Client: The target is pullulanase from Bacillales, possibly a single domain of it: MLTVKSYIVGQIKDPFGIISGKRYEFMVHLDIAEDDELFVDGGVSARTIVKVEDDVTSIVSYDLLGTATHQLLEFDLEEDEEAELLQFCKENLPKE

The starting nanobody is: EVQLVESGGGLVQAGGSLRLSCVASGINVRNHHMAWYRQPPGNERDWVATIFVEETFYADSVKGRFTVSRDNAKNTLYLQMNSLEPEDTATYYCWDGMDRIWGQGTLVTVSS

Backbone model:
């Protein structure tokens, strides 16, 4: 179960109209317990690229990063955790 | 387009203080993953401090001496540096992690 501490989101610009649909970059700072395998001093965030096309929202890709130093972490989310990340992103897409 | 402009660097005696500023344009600093890095002469760029929403993080070498903050009304990121040491001599860079953009840097020289 993922617990989100805070997040940032922005829409990815496509000035040439090459990308189908709209894409967003989320930076999701996770609240990870110290006894969890994912725990890292300086925090863990998921940089998540989300696509919205024809009212369908999906994850294009994600990376787990240290929040403090932005270093790539060599862990992956479990399938249920990735589904929770997607649901969080769906619920928090910028309005307008 | 995103631009970051640092200022406030200079020459200071050991034990002194400086406050660096990073004025942003094209973004709102409140909504971005922002950090300070530094590059000592002849060395690689090292992480100094990070601000993510309401949380701050510091490298061990600066913890207790440096404070990162921001002023959303001025769209400006700050680094307050106290109890400066010669080892803090470096060019200091503002960094926007969402856009992966660096500022031009501001030089801090700490003399003994």
């Amino acid at each position: 179960m993922l617990t989100v501490k805070s997040y940032i989101v922005g829409q990815i610009k496509d000035p040439f109209g090459i990308i189908s649909g709209k894409r967003y970059e989320f930076m999701v700072h996770l609240d990870i317990a110290e006894d969890d395998e994912l725990f890292v001093d300086g925090g863990v965030s998921a940089r998540t690229i989300v696509k919205v096309e024809d009212d369908v929202t999906s994850i294009v890709s994600y990376d787990l990063l240290g929040t403090a130093t932005h270093q790539l972490l060599e862990f992956d989310l479990e399938e249920d955790e990735e589904a929770e990340l997607l649901q969080f992103c769906k619920e928090n897409l910028p309005k307008e | 387009e995103v631009q970051l402009v640092e200022s406030g660097g200079g020459l200071v005696q050991a034990g002194g203080s400086l406050r660096l500023s990073c004025v942003a344009s094209g973004i709102n600093v409140r909504n971005h993953h922002m950090a300070w890095y530094r590059q000592p002469p002849g060395n690689e760029r090292d992480w100094v401090a990070t601000i993510f929403v309401e949380e701050t993080f510091y490298a061990d070498s600066v913890k207790g001496r440096f404070t990162v903050s921001r002023d959303n009304a001025k769209n400006t990121l700050y680094l307050q540096m106290n109890s400066l040491e010669p080892e803090d001599t470096a060019t200091y860079y503002c960094w926007d992690g969402m856009d992966r953009i660096w500022g031009q840097g501001t030089l801090v020289t700490v003399s003994s």

Consultant: Every structure and outcome here is computed, and none has been checked by experiment.

Client: Numbering each chain sequentially, what does T50V/E55Y do to the nanobody?

Consultant: It ranks far worse than the start, our baseline. In CDR2, T50 hydrogen-bonds to the backbone of target A68, while E55 makes a salt bridge with target K5 and a hydrogen bond to target H29. Valine lacks the hydroxyl and tyrosine the charge, so either loss could explain why no reliable binding arrangement emerges.

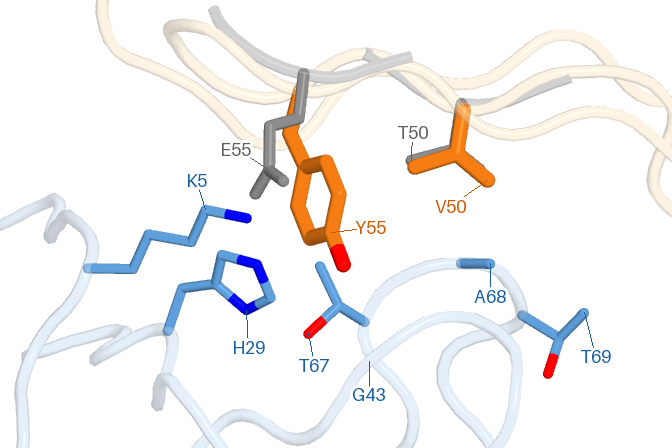
T50V/E55Y overlaid on the baseline pose near target K5, H29 and A68, with old side chains gray, new ones orange and target residues blue. Here and below, any dashes link polar atoms that lie close in one sampled model; only those that persist from model to model count as bonds in the text.

Client: What about H32S/M98F?

Consultant: This pair is predicted to be helpful and becomes the baseline. CDR1 position 32 only grazes target I8, before and after. In CDR3, M98 packs against target I8 and M27, whereas F98 covers I8, V9, G10 and E25. A broad ring plausibly suits this strand surface, though the substitutions are not separated. The binder's E55 loses its packing on target K5.

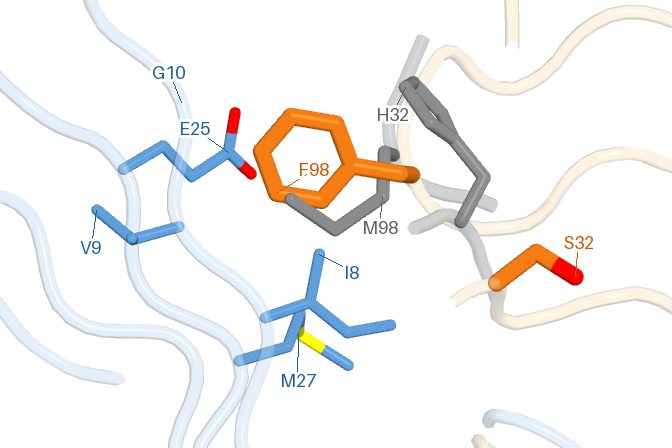
H32S/M98F with target I8, V9, G10, E25 and M27.

Client: And F52L/R100P?

Consultant: That design ranks far worse, with no dependable pose. The CDR2 ring of F52 lies against target S6, I8, M27, H29 and T67, and R100 in CDR3 pairs with target E25, despite the like charge of target R47 nearby. Leucine offers less surface, while proline removes the salt bridge and constrains the loop. Either could be responsible.

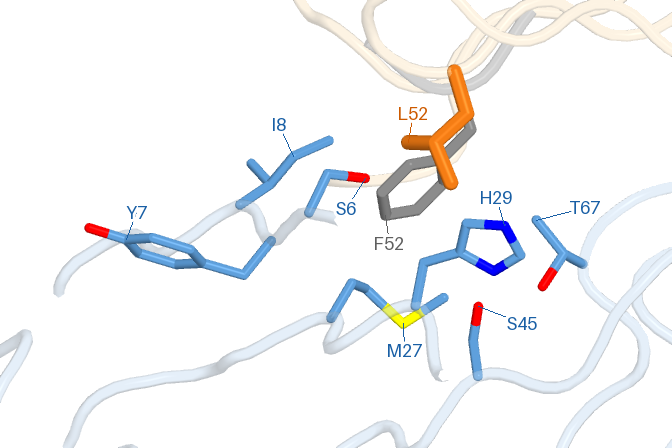
F52L overlaid on the baseline pose beside target I8, M27, H29 and T67.

Client: How does H33Y/F57S fare?

Consultant: It is expected to hurt badly, and its placement is uncertain. H33 in CDR1 hydrogen-bonds to target H70 and the backbone of T67. F57 in CDR2 rests on target loop residues G42, T67 and A68. Serine would give up most of that packing, but this design alone cannot apportion blame.

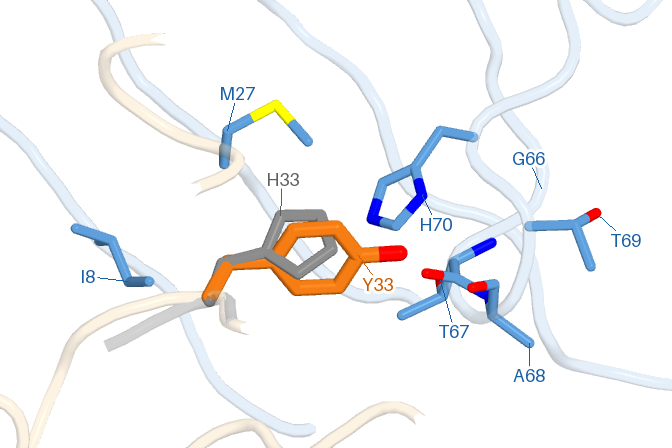
H33Y overlaid on the baseline pose near target M27, T67 and H70.

Client: What happens with N31D/F52Y?

Consultant: The pair is predicted to be very harmful, leaving no convincing complex. N31 in CDR1 merely brushes target I8, so I suspect the more engaged position 52, where a hydroxyl may crowd the site or lack a partner. The new charge at 31 could also contribute.

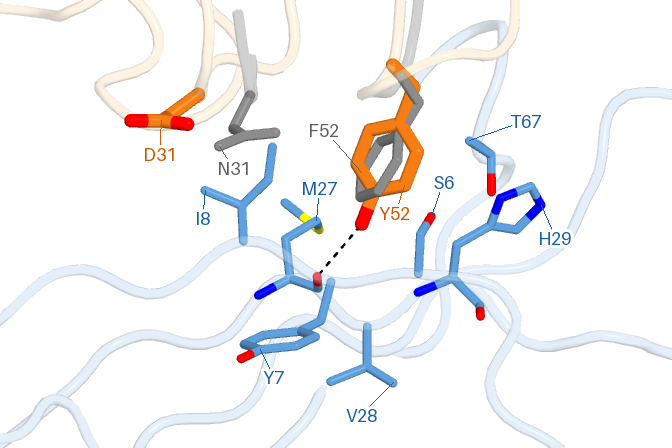
N31D/F52Y with target I8, M27, H29 and T67.

Client: Suppose the substitutions are H33Y/G97H?

Consultant: The design ranks better and takes over as the baseline. Y33 keeps the hydrogen bonds to target T67 and H70, and its packing shifts from H70 to M27 and T67. In CDR3, H97 packs on target H70 where glycine had no lasting contact, although the binder's W95 loses its hold there. Tyrosine evidently can fit at 33, which points to F57S as the likelier problem earlier.

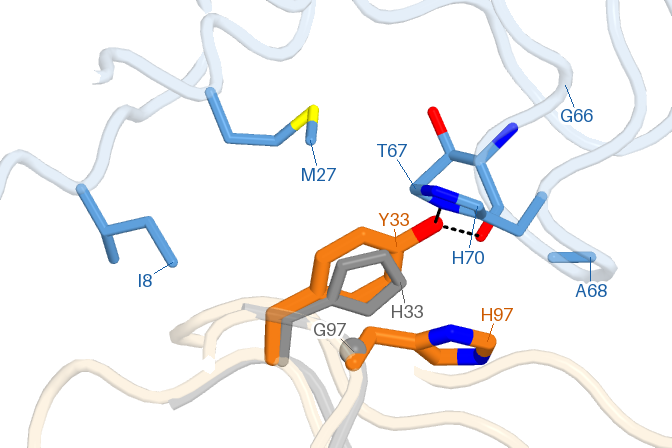
H33Y/G97H with target M27, T67 and H70.

Client: What does V29I/V53G do?

Consultant: It ranks worse. CDR1 position 29 has no steady target contact with either residue. In CDR2, V53 packs on target S6 and I8, while glycine just skims I8. The binder's E55 gains a hydrogen bond to target S6, but Y33 loses packing on target T67 and F98 on target G10. Reduced packing may matter, as may an indirect effect of I29 on its loop.

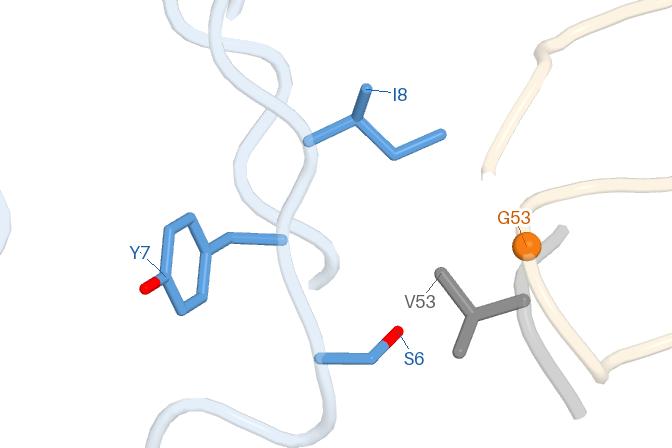
V53G beside target S6, Y7 and I8.

Client: How about S32N/F52L?

Consultant: This is expected to hurt severely, and no trustworthy pose results. S32 hardly reaches target I8, whereas F52 spans target S6, Y7, I8, M27, H29 and T67. Leucine has now fared poorly with different partners, suggesting that it cannot replace the flat ring.

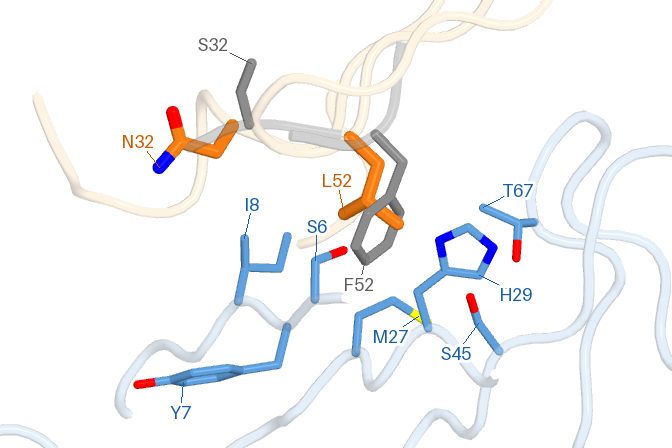
S32N/F52L with target Y7, I8, M27, H29 and T67.

Client: And Y33K/E55Q?

Consultant: It ranks far below the baseline, without a reliable docking position. Lysine removes the ring that packs on target M27 and T67 and brings a positive charge near a greasy patch. Glutamine could still hydrogen-bond to target H29, but cannot form the salt bridge with K5. Both losses are plausible causes.

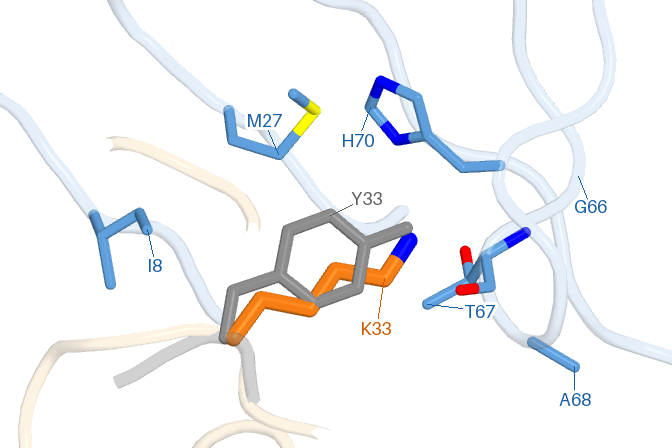
Y33K overlaid on the baseline pose near target M27, T67 and H70.

Client: What is the outcome of N31L/F52Y?

Consultant: The design is predicted to be strongly harmful, with no settled pose. Leucine adds no charge at the peripheral position 31, so charge there cannot explain both this result and the one with aspartate. The shared hydroxyl at 52, near target M27 and H29, is the simpler explanation.

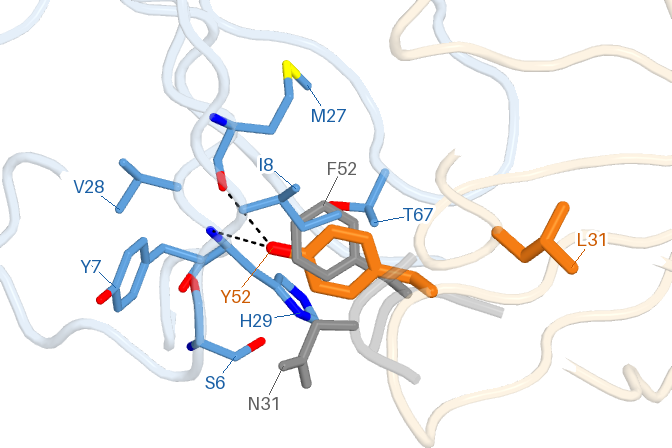
N31L/F52Y with target I8, M27, H29 and T67.

Client: And with N31I/F52Y?

Consultant: It too ranks far worse and cannot be placed with confidence. Acidic and hydrophobic replacements for N31, which only grazes target I8, give the same result alongside Y52. That suggests the site disfavors tyrosine, although losing N31 itself remains a possible cause.

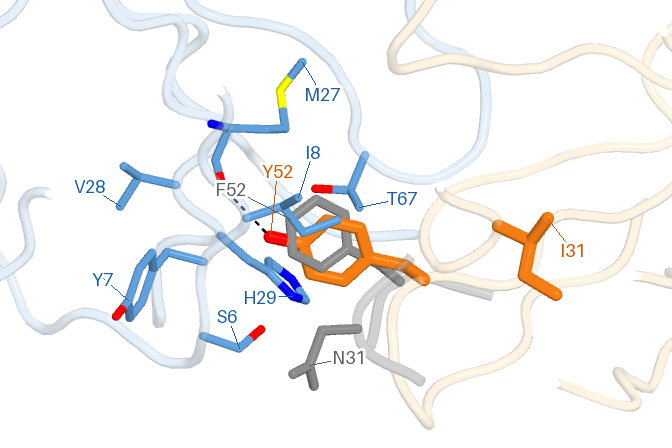
N31I/F52Y with target I8, M27, H29 and T67.

Client: What do you make of Y33R/V53L?

Consultant: I expect it to hurt greatly, and the prediction offers no credible pose. Arginine, like lysine, swaps the ring against target M27 and T67 for a flexible, positive side chain. Leucine may also be too long where V53 meets target S6 and I8.

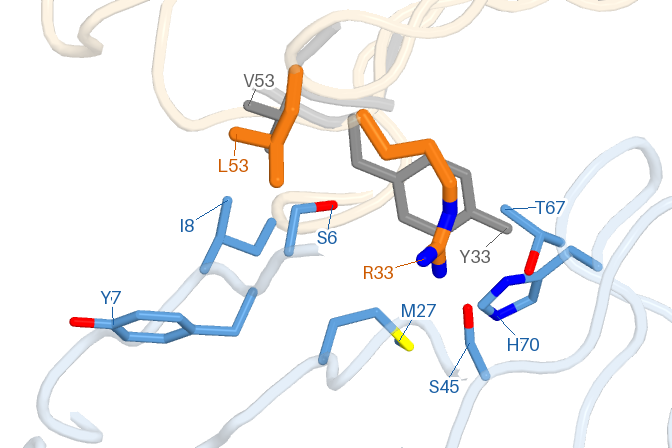
Y33R/V53L overlaid on the baseline pose near target S6, I8, M27 and T67.

Client: Where does S32I/F98Y land?

Consultant: It ranks far worse. I32 loses serine's faint touch on target I8. Y98 still packs on target I8, V9 and G10, but no longer on E25. Meanwhile the binder's Y33 gains packing on target I8 and H70, and H97 on target M27. These contacts do not readily explain so large a drop.

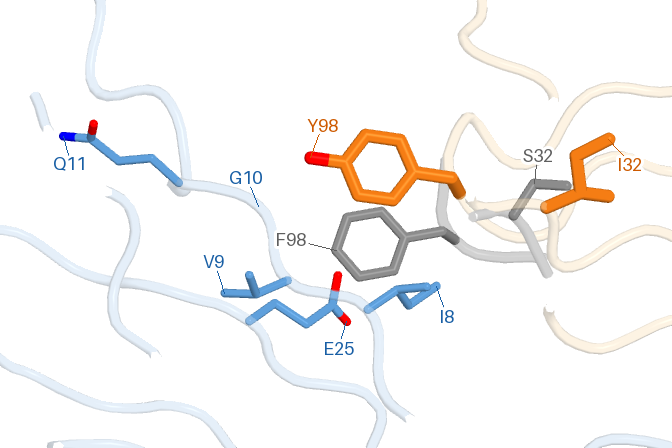
S32I/F98Y with target I8, V9, G10 and E25.

Client: What about Y33F/F98W?

Consultant: The pair is predicted to be very harmful. F33 packs on target I8, M27 and H70, but without the hydroxyl, the hydrogen bonds to H70 and the T67 backbone disappear. The bulkier W98 keeps target I8, V9 and E25 and loses G10. The missing hydrogen bonds are a likely cost, though a poorer fit at 98 may contribute.

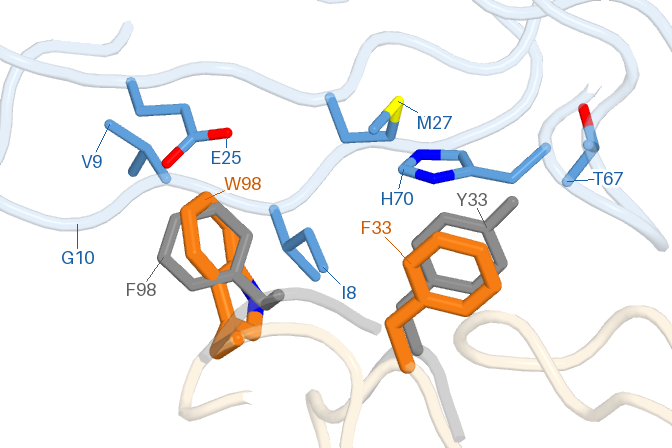
Y33F/F98W with target I8, G10, M27, T67 and H70.

Client: How does A35L/V53G compare?

Consultant: It ranks better and is the new baseline. At the end of CDR1, L35 reaches target H70, which alanine did not steadily contact. G53 again gives up valine's packing on target S6 and I8, and E55 again gains a hydrogen bond to S6. The binder's H97 now hydrogen-bonds to target E25, Y33 trades its hydrogen bond to target H70 for packing, and F98 leaves target G10. Since V53G ranks worse when paired with V29I, leucine filling space beside H70 is the likelier benefit, though it never appears alone.

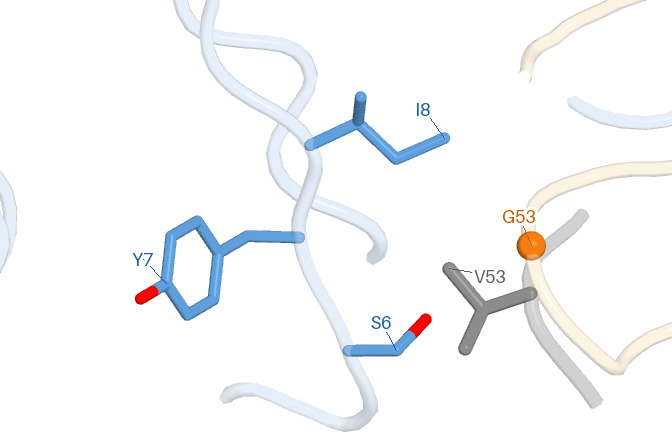
V53G beside target S6, Y7 and I8.

Client: And N31D/F57V?

Consultant: That is expected to hurt considerably. D31 still brushes target I8, though no longer Y7. V57 retains only target A68, losing the ring's contacts with G42 and T67. Together with the serine result, this suggests that position 57 needs a large side chain to span these loops.

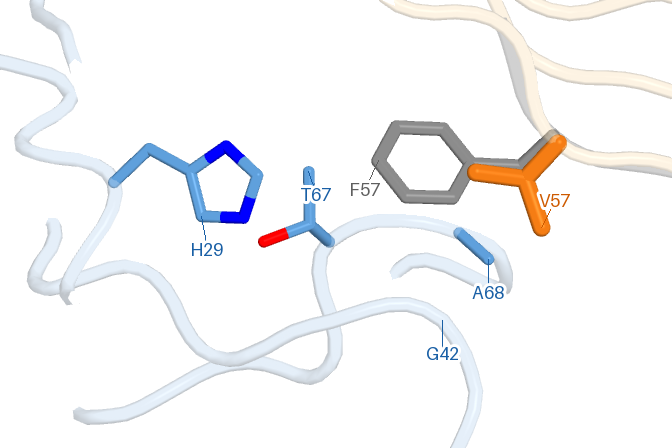
F57V with target G42, T67 and A68.

Client: Which design is best overall?

Consultant: The one carrying H32S/H33Y/A35L/V53G/G97H/M98F. It ranks far better than the start, and its interface is predicted with confidence: EVQLVESGGGLVQAGGSLRLSCVASGINVRNSYMLWYRQPPGNERDWVATIFGEETFYADSVKGRFTVSRDNAKNTLYLQMNSLEPEDTATYYCWDHFDRIWGQGTLVTVSS

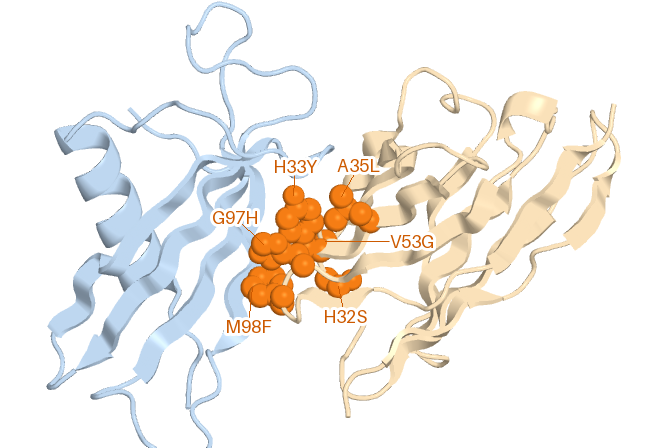
The whole final complex, with the target pale blue, the binder pale orange and side chains that differ from the start as orange spheres.

Client: So what does this target want from a binder?

Consultant: The predictions favor aromatic packing across its strands, held by polar contacts around the edges. On the binder, that means phenylalanine at 52 and 98 against target I8 and M27, and at 57 against target G42, T67 and A68. Position 33 suits a ring that can hydrogen-bond to the target's T67 backbone, with Y33, L35 and H97 gathered around target H70. The binder's W47 and T50 hydrogen-bond to the target's A68 backbone. Charges are matched, with E55 facing target K5 and R100 facing target E25, which H97 also hydrogen-bonds.

The predictions disfavor leucine or tyrosine at 52, small residues at 57, lysine, arginine or phenylalanine at 33, and rings larger than phenylalanine at 98. Designs that remove the T50 hydroxyl or the charge at 55 or 100 also rank far worse. Because every substitution comes paired with another, each preference is an inference, with the most consistent support for keeping F52.